Biochemist: The target is mouse mitochondrial cytochrome c oxidase subunit 5A: SHGSHETDEEFDARWVTYFNKPDIDAWELRKGMNTLVGYDLVPEPKIIDAALRACRRLNDFASAVRILEVVKDKAGPHKEIYPYVIQELRPTLNELGISTPEELGLDKV

The starting nanobody, numbered sequentially along its chain, is: QLQLVESGGGLVQAGGSMRLSCAASRNISSYLTGWHRQAPGKQRELVAKILYEFTDYADSVKGRFTISRDNTKNTVYLQMNSLKVEDTAVYYCAAIDIRNLEEYWGQGTQVTVSS

Structural biologist: All the structures and outcomes here are computed predictions, untested by experiment.

Biochemist: For the first candidate, tell me what the binder replacements S30->N, F54->Y and E102->P do to affinity for the target.

Structural biologist: They lower predicted affinity sharply, so the starting design remains the running best. There, F54 in CDR2 rests against target Y84, Q87 and E88, S30 in CDR1 grazes target E44, and E102 in CDR3 has no steady contact. The candidate has no reliable binding pose, so contacts cannot tell us which replacement is responsible.

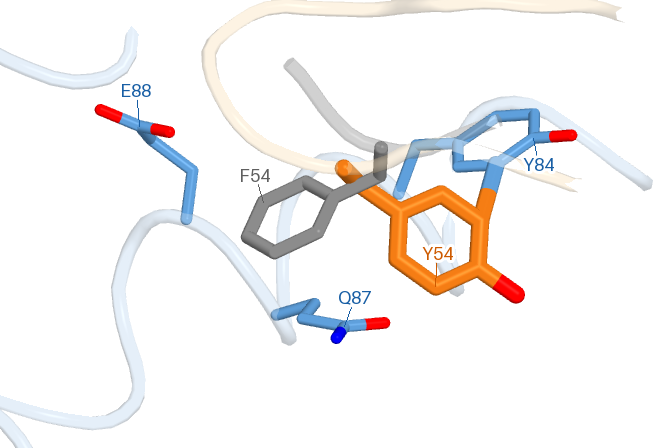
F54->Y beside target Y84, Q87 and E88, with the old side chain gray, the new one orange and target residues blue. Each close-up shows one of several predicted models, with close polar atoms joined by dashes; the discussion ignores those that don't recur across predictions.

Biochemist: Does Y52->W with F54->H compromise binding relative to the running best?

Structural biologist: No, it's a slight predicted improvement, and both are carried forward. In CDR2, W52 keeps the tyrosine's contacts with target P45, Y84 and E88, and its larger ring also reaches V85. H54 still lies against target Y84, Q87 and E88, but its ring nitrogens allow hydrogen bonds that phenylalanine cannot make, to Q87 and to the side chain and backbone of E88. Either replacement could supply the gain.

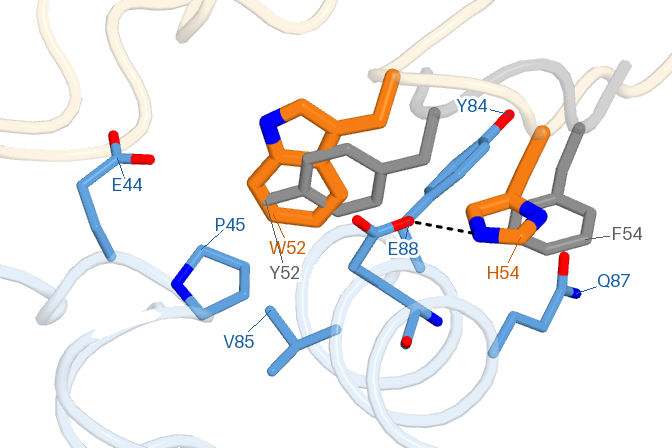
Y52->W and F54->H with target E44, P45, Y84, V85, Q87 and E88.

Biochemist: Should I expect L51->F, D56->V and R99->F to leave binding intact, or change it?

Structural biologist: Expect a large change for the worse. In the running best, CDR2 meets target Y84 through L51 packing and a D56 hydrogen bond. R99 in CDR3 forms salt bridges with target D8, D12 and E44, plus a backbone hydrogen bond with V42. The candidate cannot be placed with confidence. Removing a positive charge from that acidic patch is a plausible cause, though the other replacements may contribute.

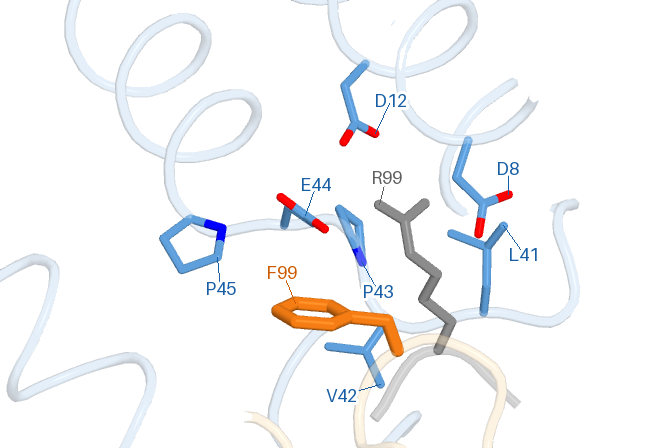
R99->F with target D8, D12 and L41 through P45.

Biochemist: True or false: D56->W with R99->K would cost the binder some of its binding.

Structural biologist: True, much of the predicted binding is lost. K99 keeps the salt bridge to target D12, the backbone bond to V42 and packing against E44, but no longer bridges to D8 or E44. W56 only brushes target Y84, where aspartate makes a hydrogen bond. Binder W52 also loses its packing on target Y84, and binder I98 on target I81. Charge alone may not substitute for arginine's broad, forked tip, but the bulky tryptophan is also a suspect.

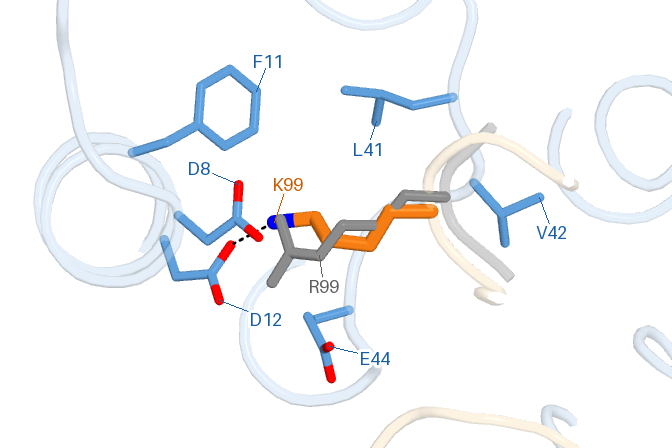
R99->K with target D8, F11, D12, L41, V42 and E44.

Biochemist: Would K49->I with R99->Y hurt how this binder sticks to the target?

Structural biologist: Yes, it's predicted to hurt badly. K49 in CDR2 normally leans on target Y84, and a neutral tyrosine cannot reproduce the salt bridges of binder R99. No dependable pose emerges, perhaps because two parts of the interface are disturbed at once.

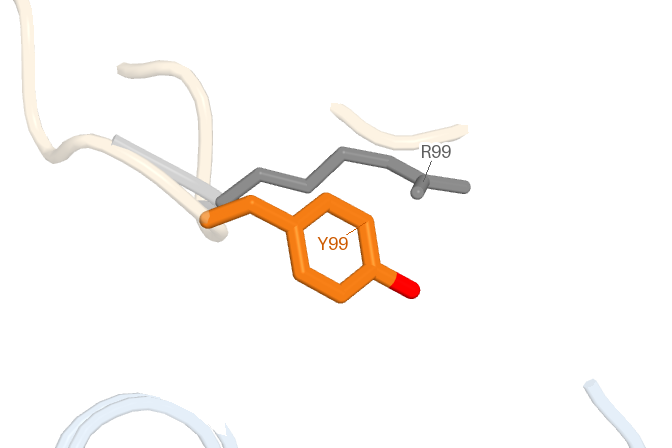
R99->Y, with the old binder laid onto the new pose and no target residue near enough to draw.

Biochemist: Tell me what S30->K with L51->I does to affinity.

Structural biologist: It lowers predicted affinity greatly. I51 packs against target Y84 as leucine does. S30, which hydrogen-bonds to target E44 in the running best, becomes a lysine that lies against E44 and bridges to target D12, close to the like charge of target K46. Meanwhile binder R99 loses its own bridge to D12, so the lysine may be competing for an existing partner.

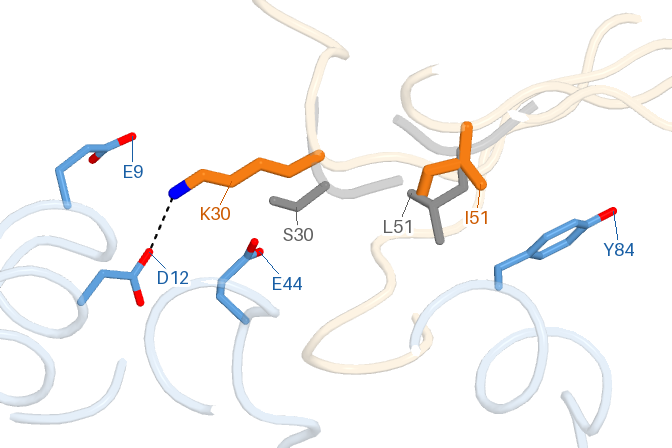
S30->K and L51->I with target E9, D12, E44 and Y84.

Biochemist: Does S30->K with D56->M compromise binding relative to the running best?

Structural biologist: Yes, it compromises predicted binding. K30 bridges to target D12 and E44, while binder R99 again loses its D12 bridge, along with its packing on target D8. That repetition supports the idea of competition. M56 gives up the hydrogen bond to target Y84 and scarcely touches it, and binder K49 trades packing on Y84 for a salt bridge with target E80. New salt bridges need not add up to a better interface.

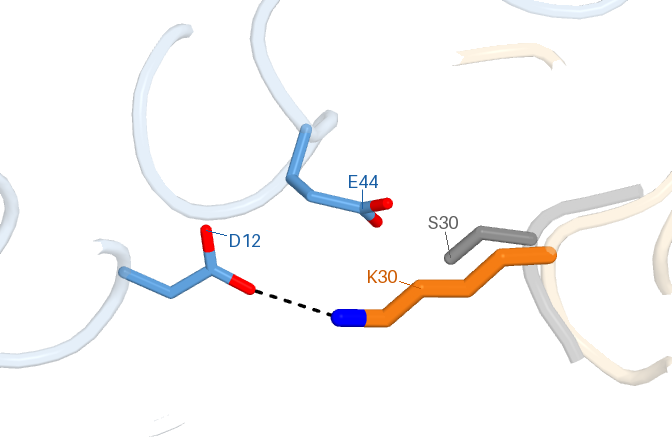
S30->K with target D12 and E44.

Biochemist: Should I expect K49->L with W52->G to leave binding intact, or change it?

Structural biologist: Change it, much for the worse, in the prediction. No convincing pose remains. Glycine removes the whole ring that covers target P45, Y84, V85 and E88, and leucine alters another contact with Y84. Lost packing on that helical surface is a reasonable explanation.

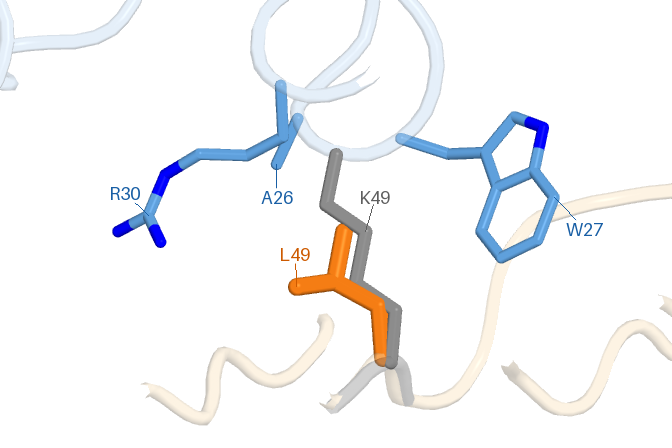
K49->L with target A26, W27 and R30, the old binder laid onto the new pose.

Biochemist: True or false: K49->I with H54->N would cost the binder some of its binding.

Structural biologist: True, the predicted loss is large, and the binder's placement becomes uncertain. Both original residues touch target Y84, and H54 also hydrogen-bonds to target Q87 and E88. Asparagine can make hydrogen bonds but lacks a ring, while branched isoleucine lacks lysine's reach and charge. Either difference could matter.

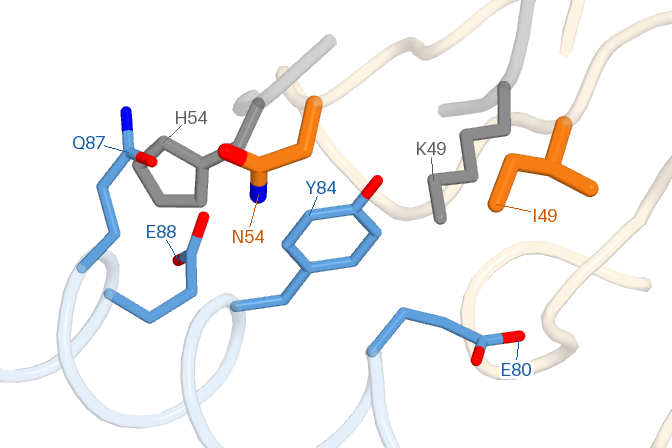
H54->N and K49->I with target E80, Y84, Q87 and E88.

Biochemist: Would S30->N, I98->V and E102->S hurt how this binder sticks?

Structural biologist: No, they're predicted to help, actually, and all three join the running best. The contacts don't explain why. N30 only grazes target E44, without serine's hydrogen bond. In CDR3, V98 lightly touches target V42 and I81, where isoleucine packs against I81, and binder R99 loses its packing on target E44. Position 102 has no steady contact either way, though removing a negative charge might suit this acidic site.

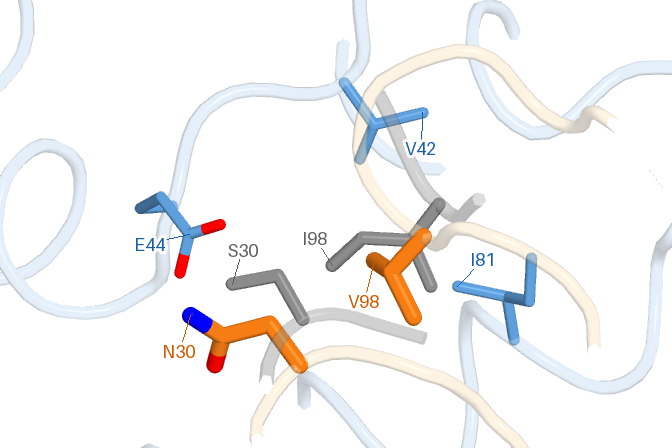
I98->V and S30->N with target V42, E44 and I81.

Biochemist: Tell me what K49->F with W52->V does to affinity.

Structural biologist: It lowers predicted affinity steeply, leaving no trustworthy pose. Valine is hydrophobic but probably too small to span target P45, Y84, V85 and E88 as tryptophan does. Phenylalanine also puts a rigid ring where a flexible lysine meets target Y84, and the two effects can't be separated.

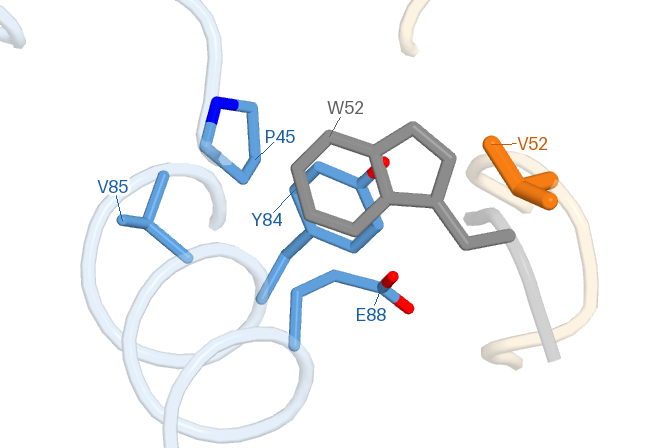
W52->V with target P45, Y84, V85 and E88.

Biochemist: Does W52->R with H54->E compromise binding relative to the running best?

Structural biologist: Yes, severely, according to the prediction, and no clear binding arrangement is found. Two rings that lie against target Y84 and E88 give way to flexible, charged chains. Glutamate at binder position 54 may also repel E88, which is histidine's hydrogen-bond partner.

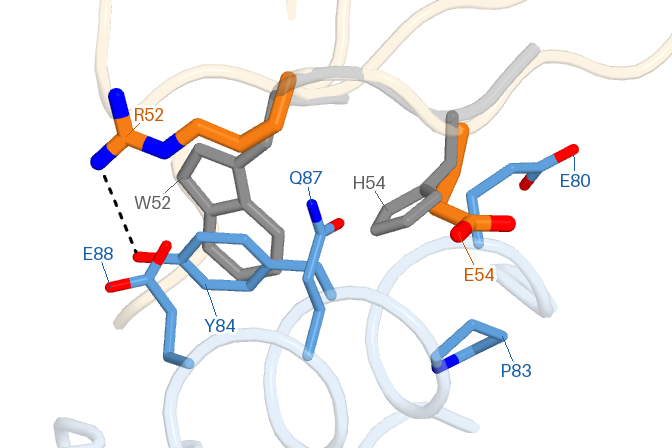
H54->E and W52->R with target E80, P83, Y84, Q87 and E88, the old binder laid onto the new pose.

Biochemist: Should I expect I28->V with N30->S to leave binding intact, or change it?

Structural biologist: Expect it to stay about the same, so the running best is kept. Position 28 in CDR1 has no steady contact with either side chain. S30 regains its hydrogen bond to target E44 and binder V98 packs against target I81, while binder H54 loses its bond to target Q87. This suggests that N30 is not the main source of the earlier gain.

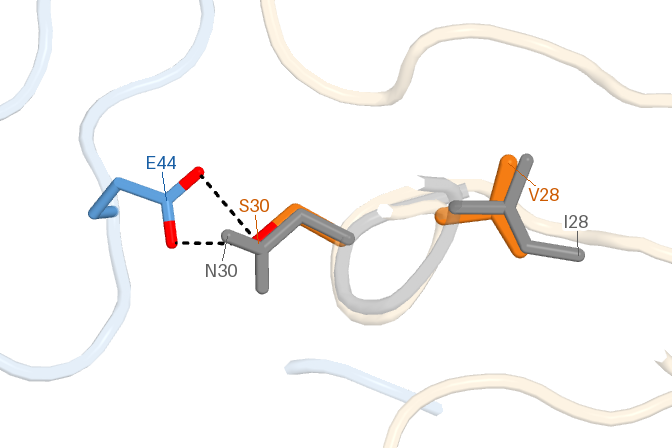
N30->S and I28->V with target E44.

Biochemist: True or false: I50->M, H54->D and I96->S would cost the binder some of its binding.

Structural biologist: True, predicted binding falls a long way, with no reliable pose. Beforehand, I50 in CDR2 just brushes target Y84, and I96 in CDR3 rests on target H78. Serine offers little of that nonpolar surface, and aspartate at 54 would again put an acid beside target E88. Any of the three may contribute.

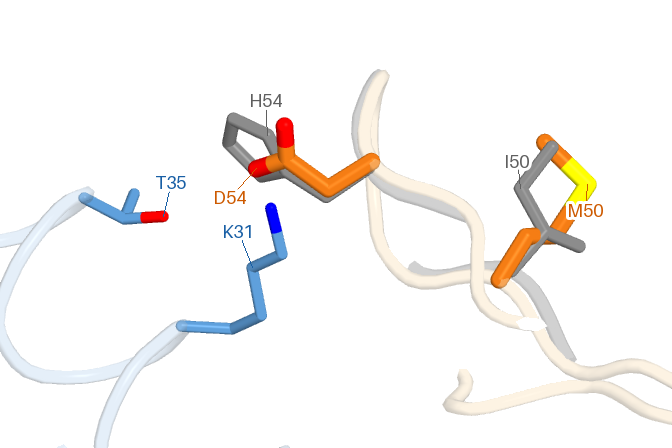
H54->D and I50->M with target K31 and T35, the old binder laid onto the new pose.

Biochemist: Would W52->A, H54->K and I96->T hurt how this binder sticks?

Structural biologist: Yes, they're predicted to hurt a great deal, and the binder has no settled placement. Lysine could in principle pair with target E88, but both rings against target Y84 are gone, and a smaller, more polar threonine replaces the isoleucine on target H78. A complementary charge apparently cannot make up for all that.

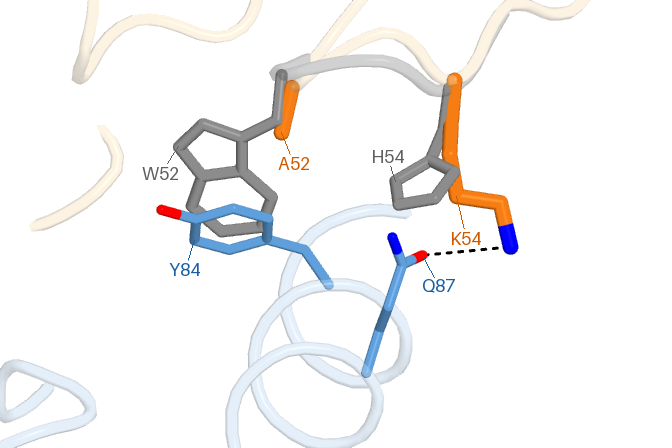
H54->K and W52->A with target Y84 and Q87, the old binder laid onto the new pose.

Biochemist: Tell me what L32->N, R99->T and E103->S do to affinity.

Structural biologist: They lower predicted affinity drastically. In the running best, L32 in CDR1 sits against target E80 and Y84, R99 bridges to target D8, D12 and E44, and E103 in CDR3 skims target H78. The candidate lacks a credible pose, plausibly because it removes both leucine's hydrophobic surface and arginine's charge.

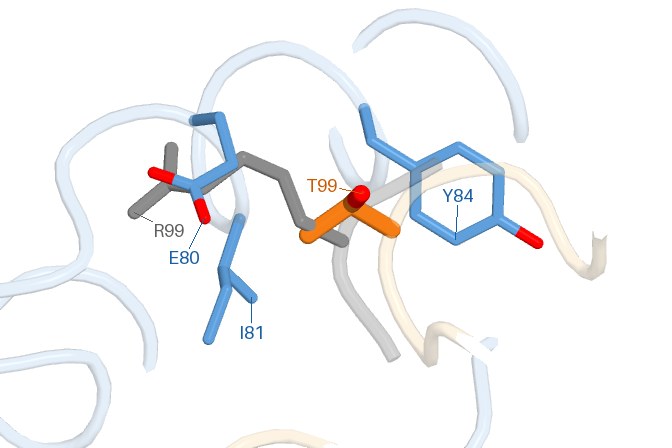
R99->T with target E80, I81 and Y84, the old binder laid onto the new pose.

Biochemist: Does S29->I with D97->Q compromise binding relative to the running best?

Structural biologist: No, it's a predicted improvement, and both are kept. Position 29 in CDR1 makes no steady contact before or after. In CDR3, D97 has no steady partner, whereas Q97 lightly touches target D8, and binder L101 gains packing on target V42. Removing an acid near the target's acidic patch may ease repulsion, or the loops may settle differently, but neither replacement appears alone.

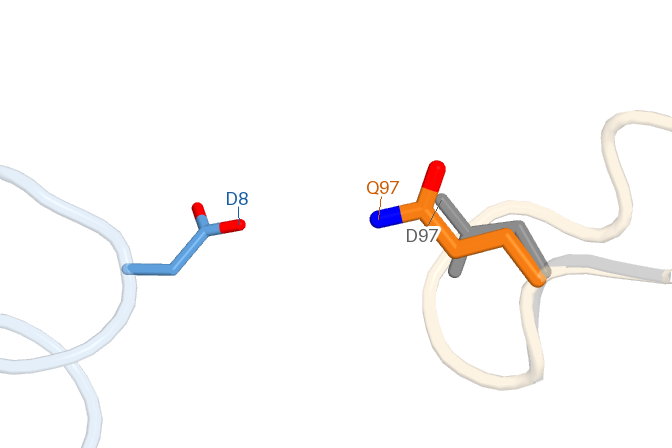
D97->Q with target D8.

Biochemist: Which design is best overall?

Structural biologist: That candidate, which has a confidently modelled interface and is predicted to bind far better than the start. It carries S29->I, S30->N, Y52->W, F54->H, D97->Q, I98->V and E102->S.

Its sequence is: QLQLVESGGGLVQAGGSMRLSCAASRNIINYLTGWHRQAPGKQRELVAKILWEHTDYADSVKGRFTISRDNTKNTVYLQMNSLKVEDTAVYYCAAIQVRNLSEYWGQGTQVTVSS

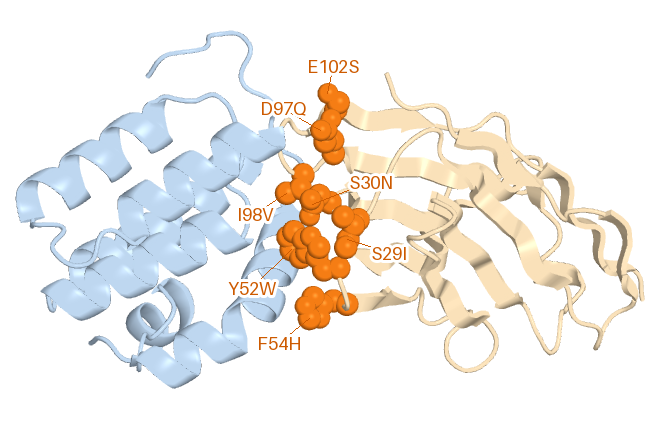
The whole final complex, with the target pale blue, the binder pale orange and side chains that differ from the start as orange spheres.

Biochemist: So what does this target want from a binder?

Structural biologist: The predictions favor surrounding target Y84 with binder L32, K49, L51, W52 and H54, with a large aromatic at 52 and, at 54, a ring that can hydrogen-bond to target E88. In CDR3 they favor arginine at 99, bridging to target D8 and D12 while its backbone bonds to V42. Nonpolar side chains flank it: I96 on target H78, V98 on target V42, and L101 on target V42, A75 and H78. Neutral residues in place of the binder's acids at 97 and 102 also accompany gains.

The predictions disfavor replacing binder R99 or K49, removing the rings at 52 and 54, putting hydrophobic residues at 56, and adding a lysine at 30 that may compete with R99. Every candidate combines replacements, so each of these preferences is an inference.